A tryptophan in a helix marks one side of the site we are looking at, with a run of hydrophobic side chains beside it and strands and a loop beyond. The target is a Gfo/Idh/MocA family oxidoreductase from an unclassified Okeania, possibly just one domain of it, and the binder is a nanobody. Every structure and binding effect here is computed, and none is measured.

Here is the target: MTDTLRFGIVGTGWIARVIAQGLVDAKNCALVGVASRSISRAQEFGQQFGDVKGFDSWQDLIAWSGVDAIYIATPTALKEEIAVVAAQQKKHVLVDKPFY

And here is the starting nanobody: QVQLVESGGGLVQAGGSLRLSCAASGSLSGIIVRGWYRQAPGKQRELVAAISRKGLTGYADSVKGRFTLSRDNAKNTVYLQMNSLKPEDTAVYYCNVAGLRSYWGQGTQVTVSS

Predicted starting complex, target first:
């Protein structure tokens, strides 16, 4: 029943698009949410990948009970802050590059 | 467990081309993306190009139009074709596979002389 991890993505850039397709194609994973500072960009991005909920706040995506894991796809210095908040809320955290 | 082996780096004149290879051994089940990063001396490691399981590619703005990612599923290998190389492309290039677990290669040096 709970074999599928429900992923949210923070960011809507080129790496977010590649990750979203990878999640849709993978077994035991589903893309369920995406966050962007712009709700319209989040919604437009999500529609490309199915029934994906858009958020205008990465904090709201992380707090949402519908998500189990967060992929951080932003190009900004916010990666560490987002990773810490997600971990504090017991979400799995993946980033597109190492913190070192 | 996945092991990654990069090859194809070297010294090349500006305007030249190189093709990097990243062969993976082991199972890639659970991996959602493969890609290439680079790290120039004194700079942070940056994502250059990425490819999804079904072949969707993306590129950093600094390399669009010059670099092309491709794959050979029979050899479990991804390639980075680097054309029109510039001195600012000089870096150690690392291949990466990522999902719930992440694996890195040892890196291959690319040096572009003016």
């Amino acid at each position: 029943m709970t074999d599928t991890l429900r992923f949210g993505i923070v960011g809507t850039g080129w790496i977010a698009r590649v990750i979203a397709q990878g999640l849709v194609d993978a077994k035991n994973c589903a893309l369920v949410g995406v966050a962007s500072r712009s709700i319209s960009r989040a919604q437009e991005f999500g529609q490309q990948f199915g029934d994906v909920k858009g958020f205008d706040s990465w904090q709201d995506l992380i707090a949402w009970s519908g998500v189990d894991a967060i992929y951080i796809a932003t190009p900004t210095a916010l990666k560490e802050e987002i990773a810490v908040v997600a971990a504090q809320q017991k979400k799995h955290v993946l980033v597109d590059k190492p913190f070192y | 467990q996945v092991q990654l082996v990069e090859s194809g780096g070297g010294l090349v004149q500006a305007g030249g081309s190189l093709r990097l290879s990243c062969a993976a051994s082991g199972s890639l089940s659970g991996i959602i993306v493969r890609g290439w990063y680079r790290q120039a001396p004194g700079k942070q490691r940056e994502l250059v190009a990425a490819i999804s399981r079904k072949g969707l590619t993306g590129y950093a703005d600094s390399v669009k139009g010059r670099f092309t990612l491709s794959r050979d599923n029979a050899k479990n290998t991804v390639y980075l074709q680097m054309n029109s190389l510039k001195p600012e492309d000089t870096a150690v290039y690392y291949c990466n596979v990522a999902g719930l677990r992440s694996y890195w290669g040892q890196g291959t040096q690319v040096t572009v002389s003016s």

Numbering runs sequentially along each chain, without an antibody scheme. Edited residues always belong to the binder, and the residues they touch belong to the target. Each design is made from, and compared with, the best so far, which I call the parent.

We begin with I32Y+S52R+Y59F. In CDR1, Ile32 rests against the target's Ile19, Gly22 and Leu23, while in CDR2, Ser52 meets Gln21 and Tyr59 grazes Trp14. Predicted binding is reduced, and no reliable pose emerges. Larger side chains at 32 and 52 may crowd the target helix, but the edits cannot be judged separately.

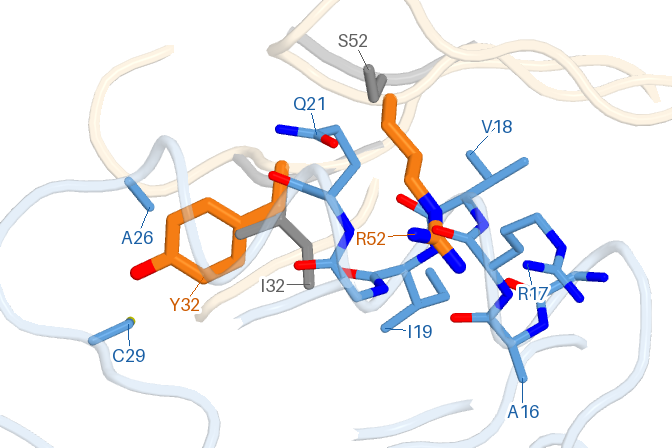
I32Y and S52R are laid onto the parent's pose near target Ile19, Gln21 and Ala26, with old side chains gray, new ones orange and target residues blue. Throughout, dashed lines are the polar contacts of just the one model drawn; the description keeps to bonds found in a majority of the models.

Next comes G58S+Y59N+G99R. Gly58 in CDR2 brushes the target's Trp14 and Val18, Tyr59 brushes Trp14, and Gly99 in CDR3 just reaches Leu94. Computed binding goes down, with no dependable placement of the nanobody. Both glycines gain side chains, perhaps where there is little room.

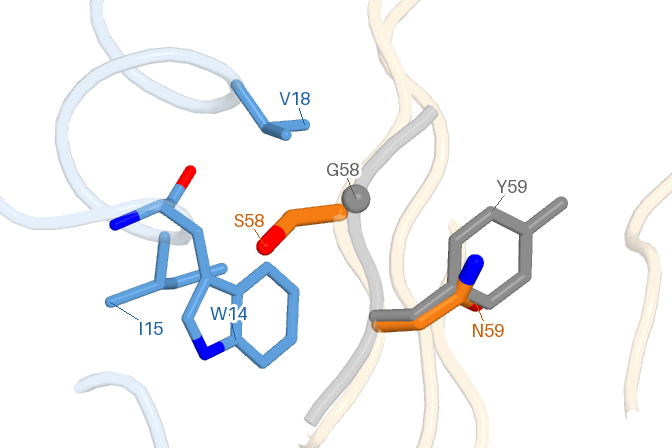
G58S and Y59N are laid onto the parent's pose beside target Trp14, Ile15 and Val18.

Now take I32L alone, at the residue lying on the target's Ile19, Gly22 and Leu23. Predicted binding is reduced, and the pose becomes uncertain. Leucine is as large and about as hydrophobic as isoleucine but branches farther from the backbone, so shape seems to matter here.

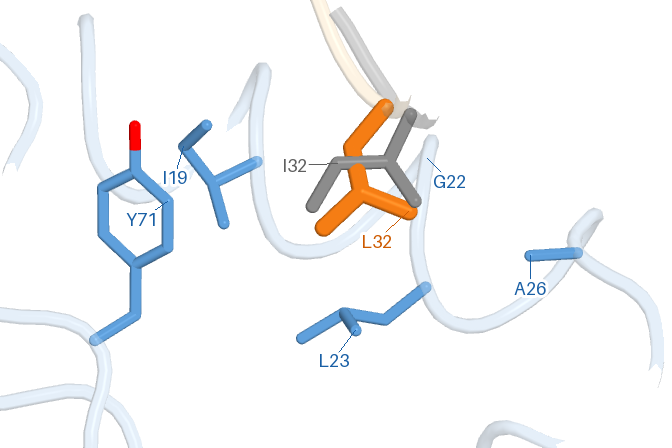
I32L is shown with target Ile19, Gly22, Leu23 and Tyr71.

The next design is V33I+A98N+L100F. Val33 in CDR1 touches the target's Ile19. In CDR3, Ala98 has no steady partner, and Leu100 lies on the strand residues Leu5 and Phe7. Predicted binding is greatly improved, and this becomes the parent.

Ile33 now reaches Val18 as well as Ile19. Asn98 hydrogen bonds to the target's Tyr71 and the backbone of Val95, and the binder's Phe100 extends its reach to Cys29 and Leu94. Fuller hydrophobic packing and a well-placed amide plausibly both help, though we cannot apportion the credit.

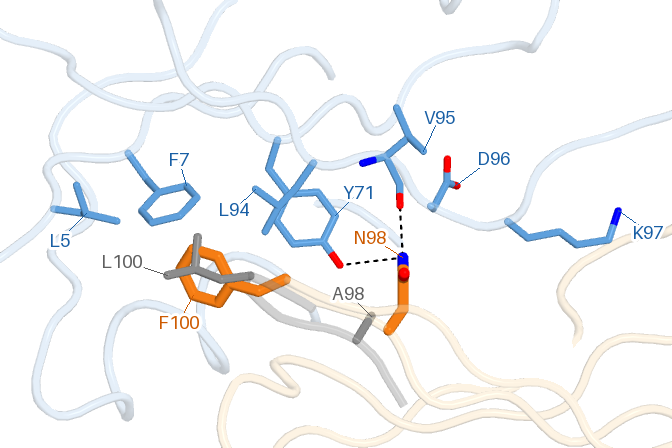
L100F and A98N appear with target Leu5, Phe7, Tyr71, Leu94 and Val95.

On that parent we try I32L+G58Q+N98R. Ile32 here contacts the target's Gly22, Leu23 and Tyr71, Gly58 skims Trp14 and Val18, and Asn98 bonds to Tyr71 and Val95. Computed binding goes down, and the pose shifts.

Leu32 sits on Ile19 and Gly22, Gln58 leans on Trp14, and Arg98 trades the hydrogen bonds for a salt bridge with the target's Asp96. The binder's Ile33 leaves Ile19 for Trp14 and Ile15, displacing contacts that framework Leu47 had made, and Ala50 also settles on Trp14. The salt bridge apparently does not make up for what is lost.

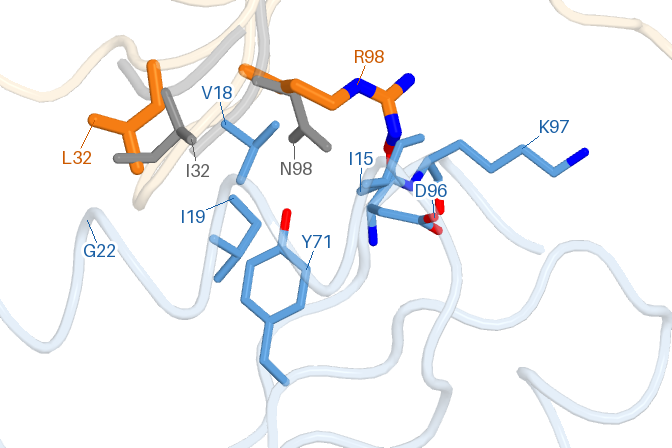
I32L and N98R are shown near target Ile19, Gly22, Tyr71 and Asp96, with the parent laid onto the new pose.

Consider I33V+A50S+N98Y. Ile33 covers the target's Val18 and Ile19, Ala50 in CDR2 lightly touches Trp14 and Val18, and Asn98 bonds to Tyr71 and Val95. Predicted binding is sharply reduced, leaving no trustworthy pose. Less hydrophobic bulk at 33 and the loss of the amide at 98 are both reasonable suspects.

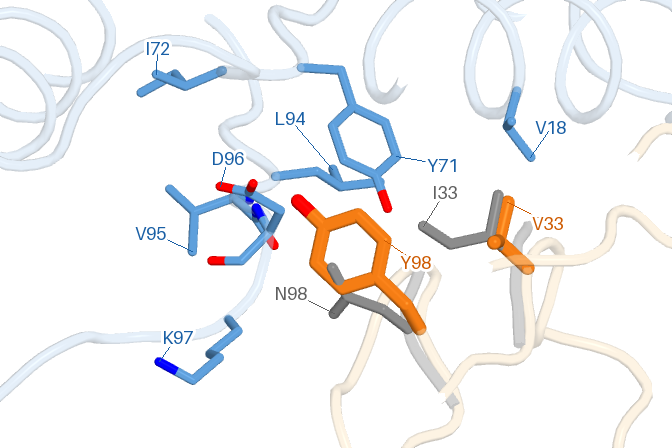
N98Y and I33V are laid onto the parent's pose near target Val18, Tyr71 and Val95.

We turn to I31V+S52A+L56G. Ile31 in CDR1 has no lasting target contact, while in CDR2, Ser52 meets Gln21 and Leu56 lies against Val18 and Gln21. Computed binding goes up, and we carry all three edits forward.

Val31 still has no partner, Ala52 keeps the Gln21 contact, and Gly56 only grazes the residues that leucine covered. The binder's Lys54 gains a backbone hydrogen bond to the target's Asp25. Smaller side chains may let CDR2 settle against the helix, although no edit is tested alone.

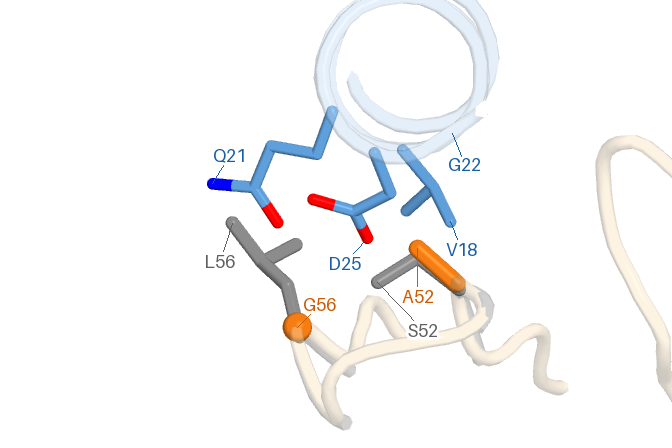
S52A and L56G are drawn with target Val18, Gln21, Gly22 and Asp25.

I32F changes only the isoleucine that sits against the target's Gly22, Leu23 and Tyr71. Computed binding goes down steeply, and no convincing pose is found. An aromatic ring is probably the wrong shape for a space that isoleucine fits.

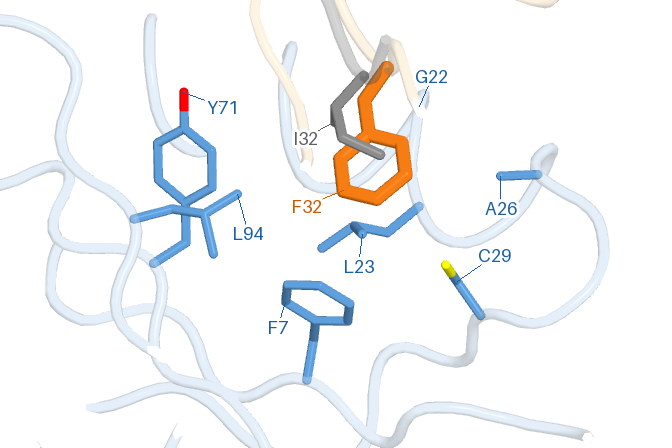
I32F is shown among target Phe7, Gly22, Leu23, Tyr71 and Leu94.

Then we have I33L+G56F+F100Q. Ile33 rests on the target's Val18 and Ile19, Gly56 skims Val18 and Gln21, and Phe100 covers Leu5, Phe7, Cys29 and Leu94. Predicted binding is much reduced, and the pose is unresolved. Polar glutamine seems a poor partner for that hydrophobic patch, but the altered branching at 33 or the bulk at 56 could also contribute.

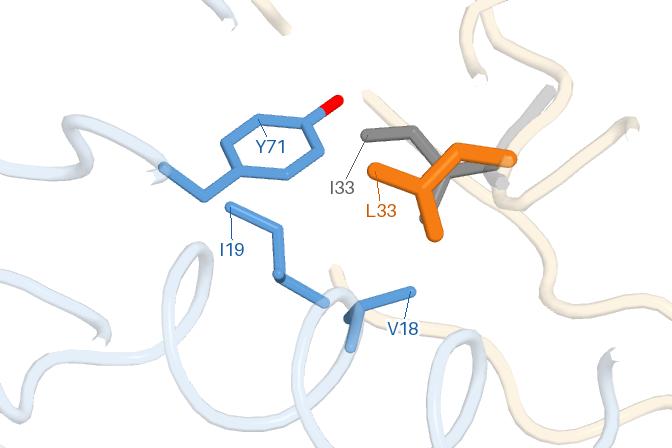
I33L appears beside target Val18, Ile19 and Tyr71.

In I32N+G58L+Y59M, the outgoing Ile32 touches the target's Gly22, Leu23 and Tyr71, Gly58 brushes Trp14 and Val18, and Tyr59 brushes Trp14. Computed binding goes down a long way, without a credible pose. Asparagine would put a polar group in largely hydrophobic surroundings, though the CDR2 edits may share the blame.

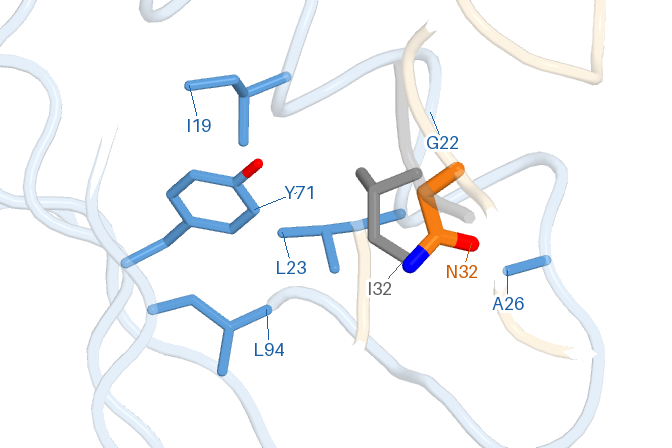
I32N is laid onto the parent's pose near target Ile19, Gly22, Leu23 and Tyr71.

T57D alters a CDR2 threonine that only just reaches the target's Val18. Predicted binding is essentially unchanged, so the parent stays. Asp57 makes the same glancing contact, while the binder's Ala50 loses its packing on Val18. Position 57 probably lies far enough toward the rim to tolerate a charge.

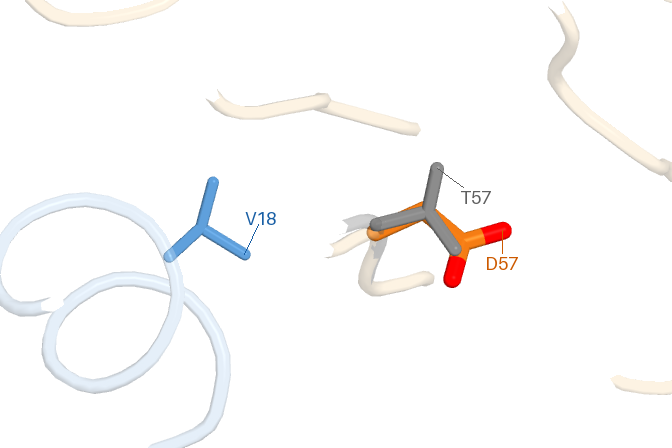
T57D is shown next to target Val18.

Now for I32A+I33F+A50M. Ile32 meets the target's Gly22, Leu23 and Tyr71, Ile33 meets Val18 and Ile19, and Ala50 rests on Val18. Predicted binding is heavily reduced, with no clear pose. The combination may leave a hollow at 32 while overfilling the space around Val18.

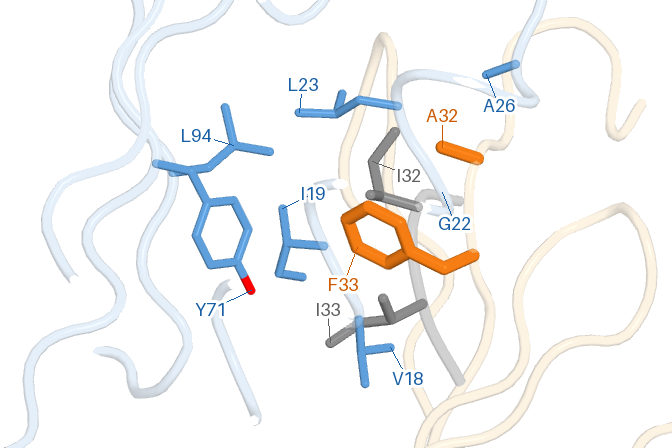
I32A and I33F are drawn with target Val18, Ile19, Gly22, Leu23 and Tyr71.

R34W replaces a CDR1 arginine that has no steady contact with the target. Predicted binding is improved, and this design takes over as parent. Trp34 has no steady contact either, but the binder's Ile32 picks up Ile19, and framework Arg45 picks up the target's Pro98. The effect looks indirect, perhaps through support of the binder's own loops, and the contacts do not establish a cause.

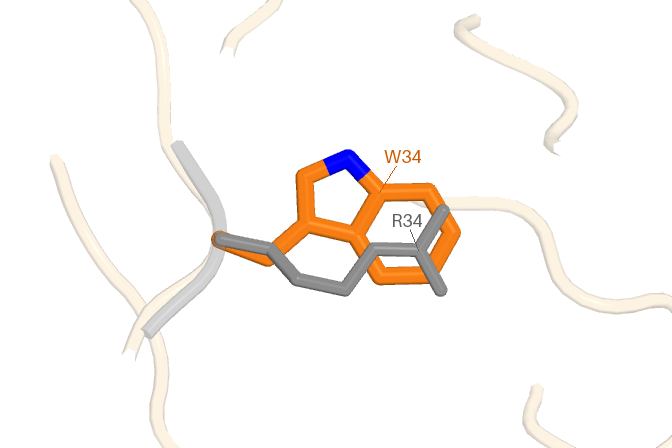
R34W is shown with no target residue close enough to draw.

Our next combination is I33V+A50G+N98P. Ile33 lies on the target's Val18 and Ile19, Ala50 lies on Val18, and Asn98 bonds to Tyr71 and Val95. Computed binding goes down markedly, and the nanobody cannot be placed with confidence. Two edits remove carbon next to Val18, and proline cannot supply the amide's hydrogen bonds, so several causes are possible.

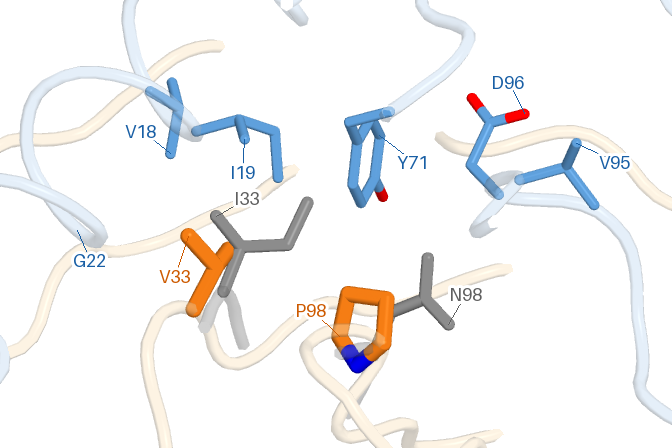
I33V and N98P appear with target Val18, Ile19, Tyr71 and Val95.

I51Y+A52P+Y59F falls entirely within CDR2, where Ile51 grazes the target's Val18, Ala52 contacts Gln21 and Tyr59 grazes Trp14. Predicted binding is strongly reduced, with the pose in doubt. Proline's constrained backbone or the bulk at 51 could distort the loop.

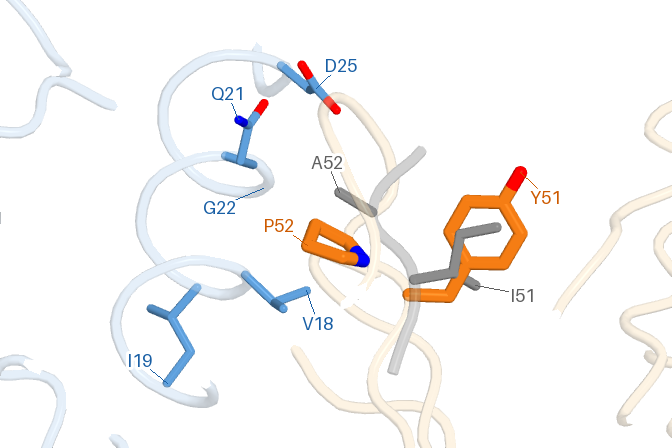
A52P and I51Y are laid onto the parent's pose near target Val18, Gln21 and Gly22.

Take K54Y+G58I+G99L. Lys54 in CDR2 lies against the target's Asp25 and makes a backbone hydrogen bond with it. Gly58 skims Trp14 and Val18, and Gly99 skims Tyr71 and Leu94. Computed binding goes down substantially, and no reliable pose remains. Losing a positive charge beside an aspartate may hurt, as may filling in either glycine.

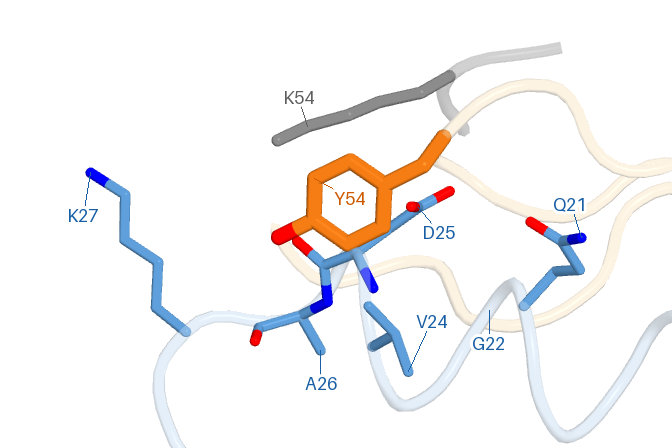
K54Y is laid onto the parent's pose near target Gln21, Val24 and Asp25.

G58R changes just the glycine that brushes the target's Trp14 and Val18. Predicted binding is greatly reduced, again without a dependable pose. Every design with a side chain here does worse than its parent, and this one isolates the position. I infer that it needs either glycine's small size or its backbone freedom.

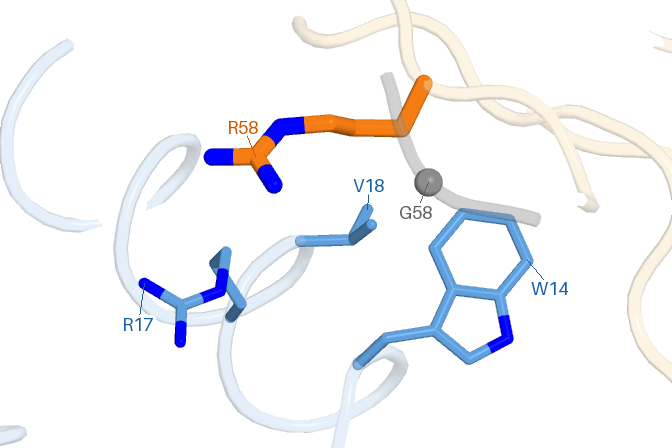
G58R is shown with target Trp14, Arg17 and Val18.

The best design overall is the one that adds R34W, carrying I31V+V33I+R34W+S52A+L56G+A98N+L100F relative to the start. Its predicted binding is greatly improved over the starting nanobody, and its modelled interface is confident.

Here is its sequence: QVQLVESGGGLVQAGGSLRLSCAASGSLSGVIIWGWYRQAPGKQRELVAAIARKGGTGYADSVKGRFTLSRDNAKNTVYLQMNSLKPEDTAVYYCNVNGFRSYWGQGTQVTVSS

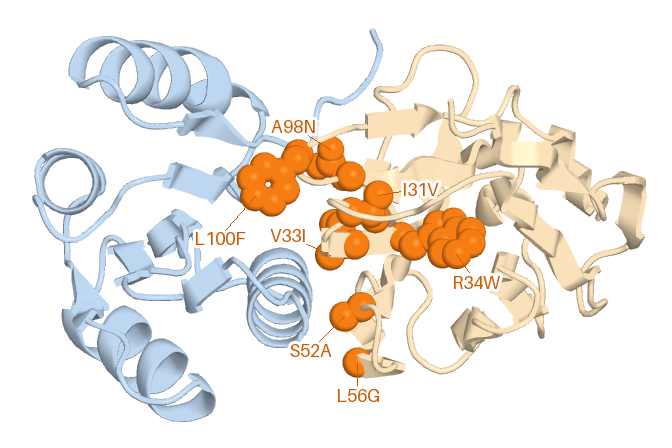
The whole final complex has the target in pale blue and the binder in pale orange, with side chains that differ from the start as orange spheres.

So what does this target want? The predictions favor hydrophobic side chains of the right shape. The binder's Ile32 fits against the target's Ile19, Gly22, Leu23 and Tyr71, and Ile33 covers Val18 and Ile19. In CDR3, they favor an aromatic ring at 100 for Leu5, Phe7, Cys29 and Leu94, and a short amide at 98 for Tyr71 and the Val95 backbone. The choices at 33, 98 and 100 are supported as a set.

Along the helix, the predictions favor a compact CDR2, with alanine at 50 and 52 and glycine at 56 and 58, while Arg53 and Lys54 make backbone hydrogen bonds with the target's Asp25. Tryptophan at 34 helps without a steady contact of its own. The framework contributes too: Leu47 and Ala60 meet the target's Trp14, Tyr37 bonds to Asp96, and Arg45 rests on Pro98 and Phe99.

The clearest things the predictions disfavor are leucine or phenylalanine at 32 and arginine at 58. With less certainty, since those edits come in combination, they also argue against other replacements at these two positions, giving up the amide at 98, a side chain at 99 and a polar residue at 100.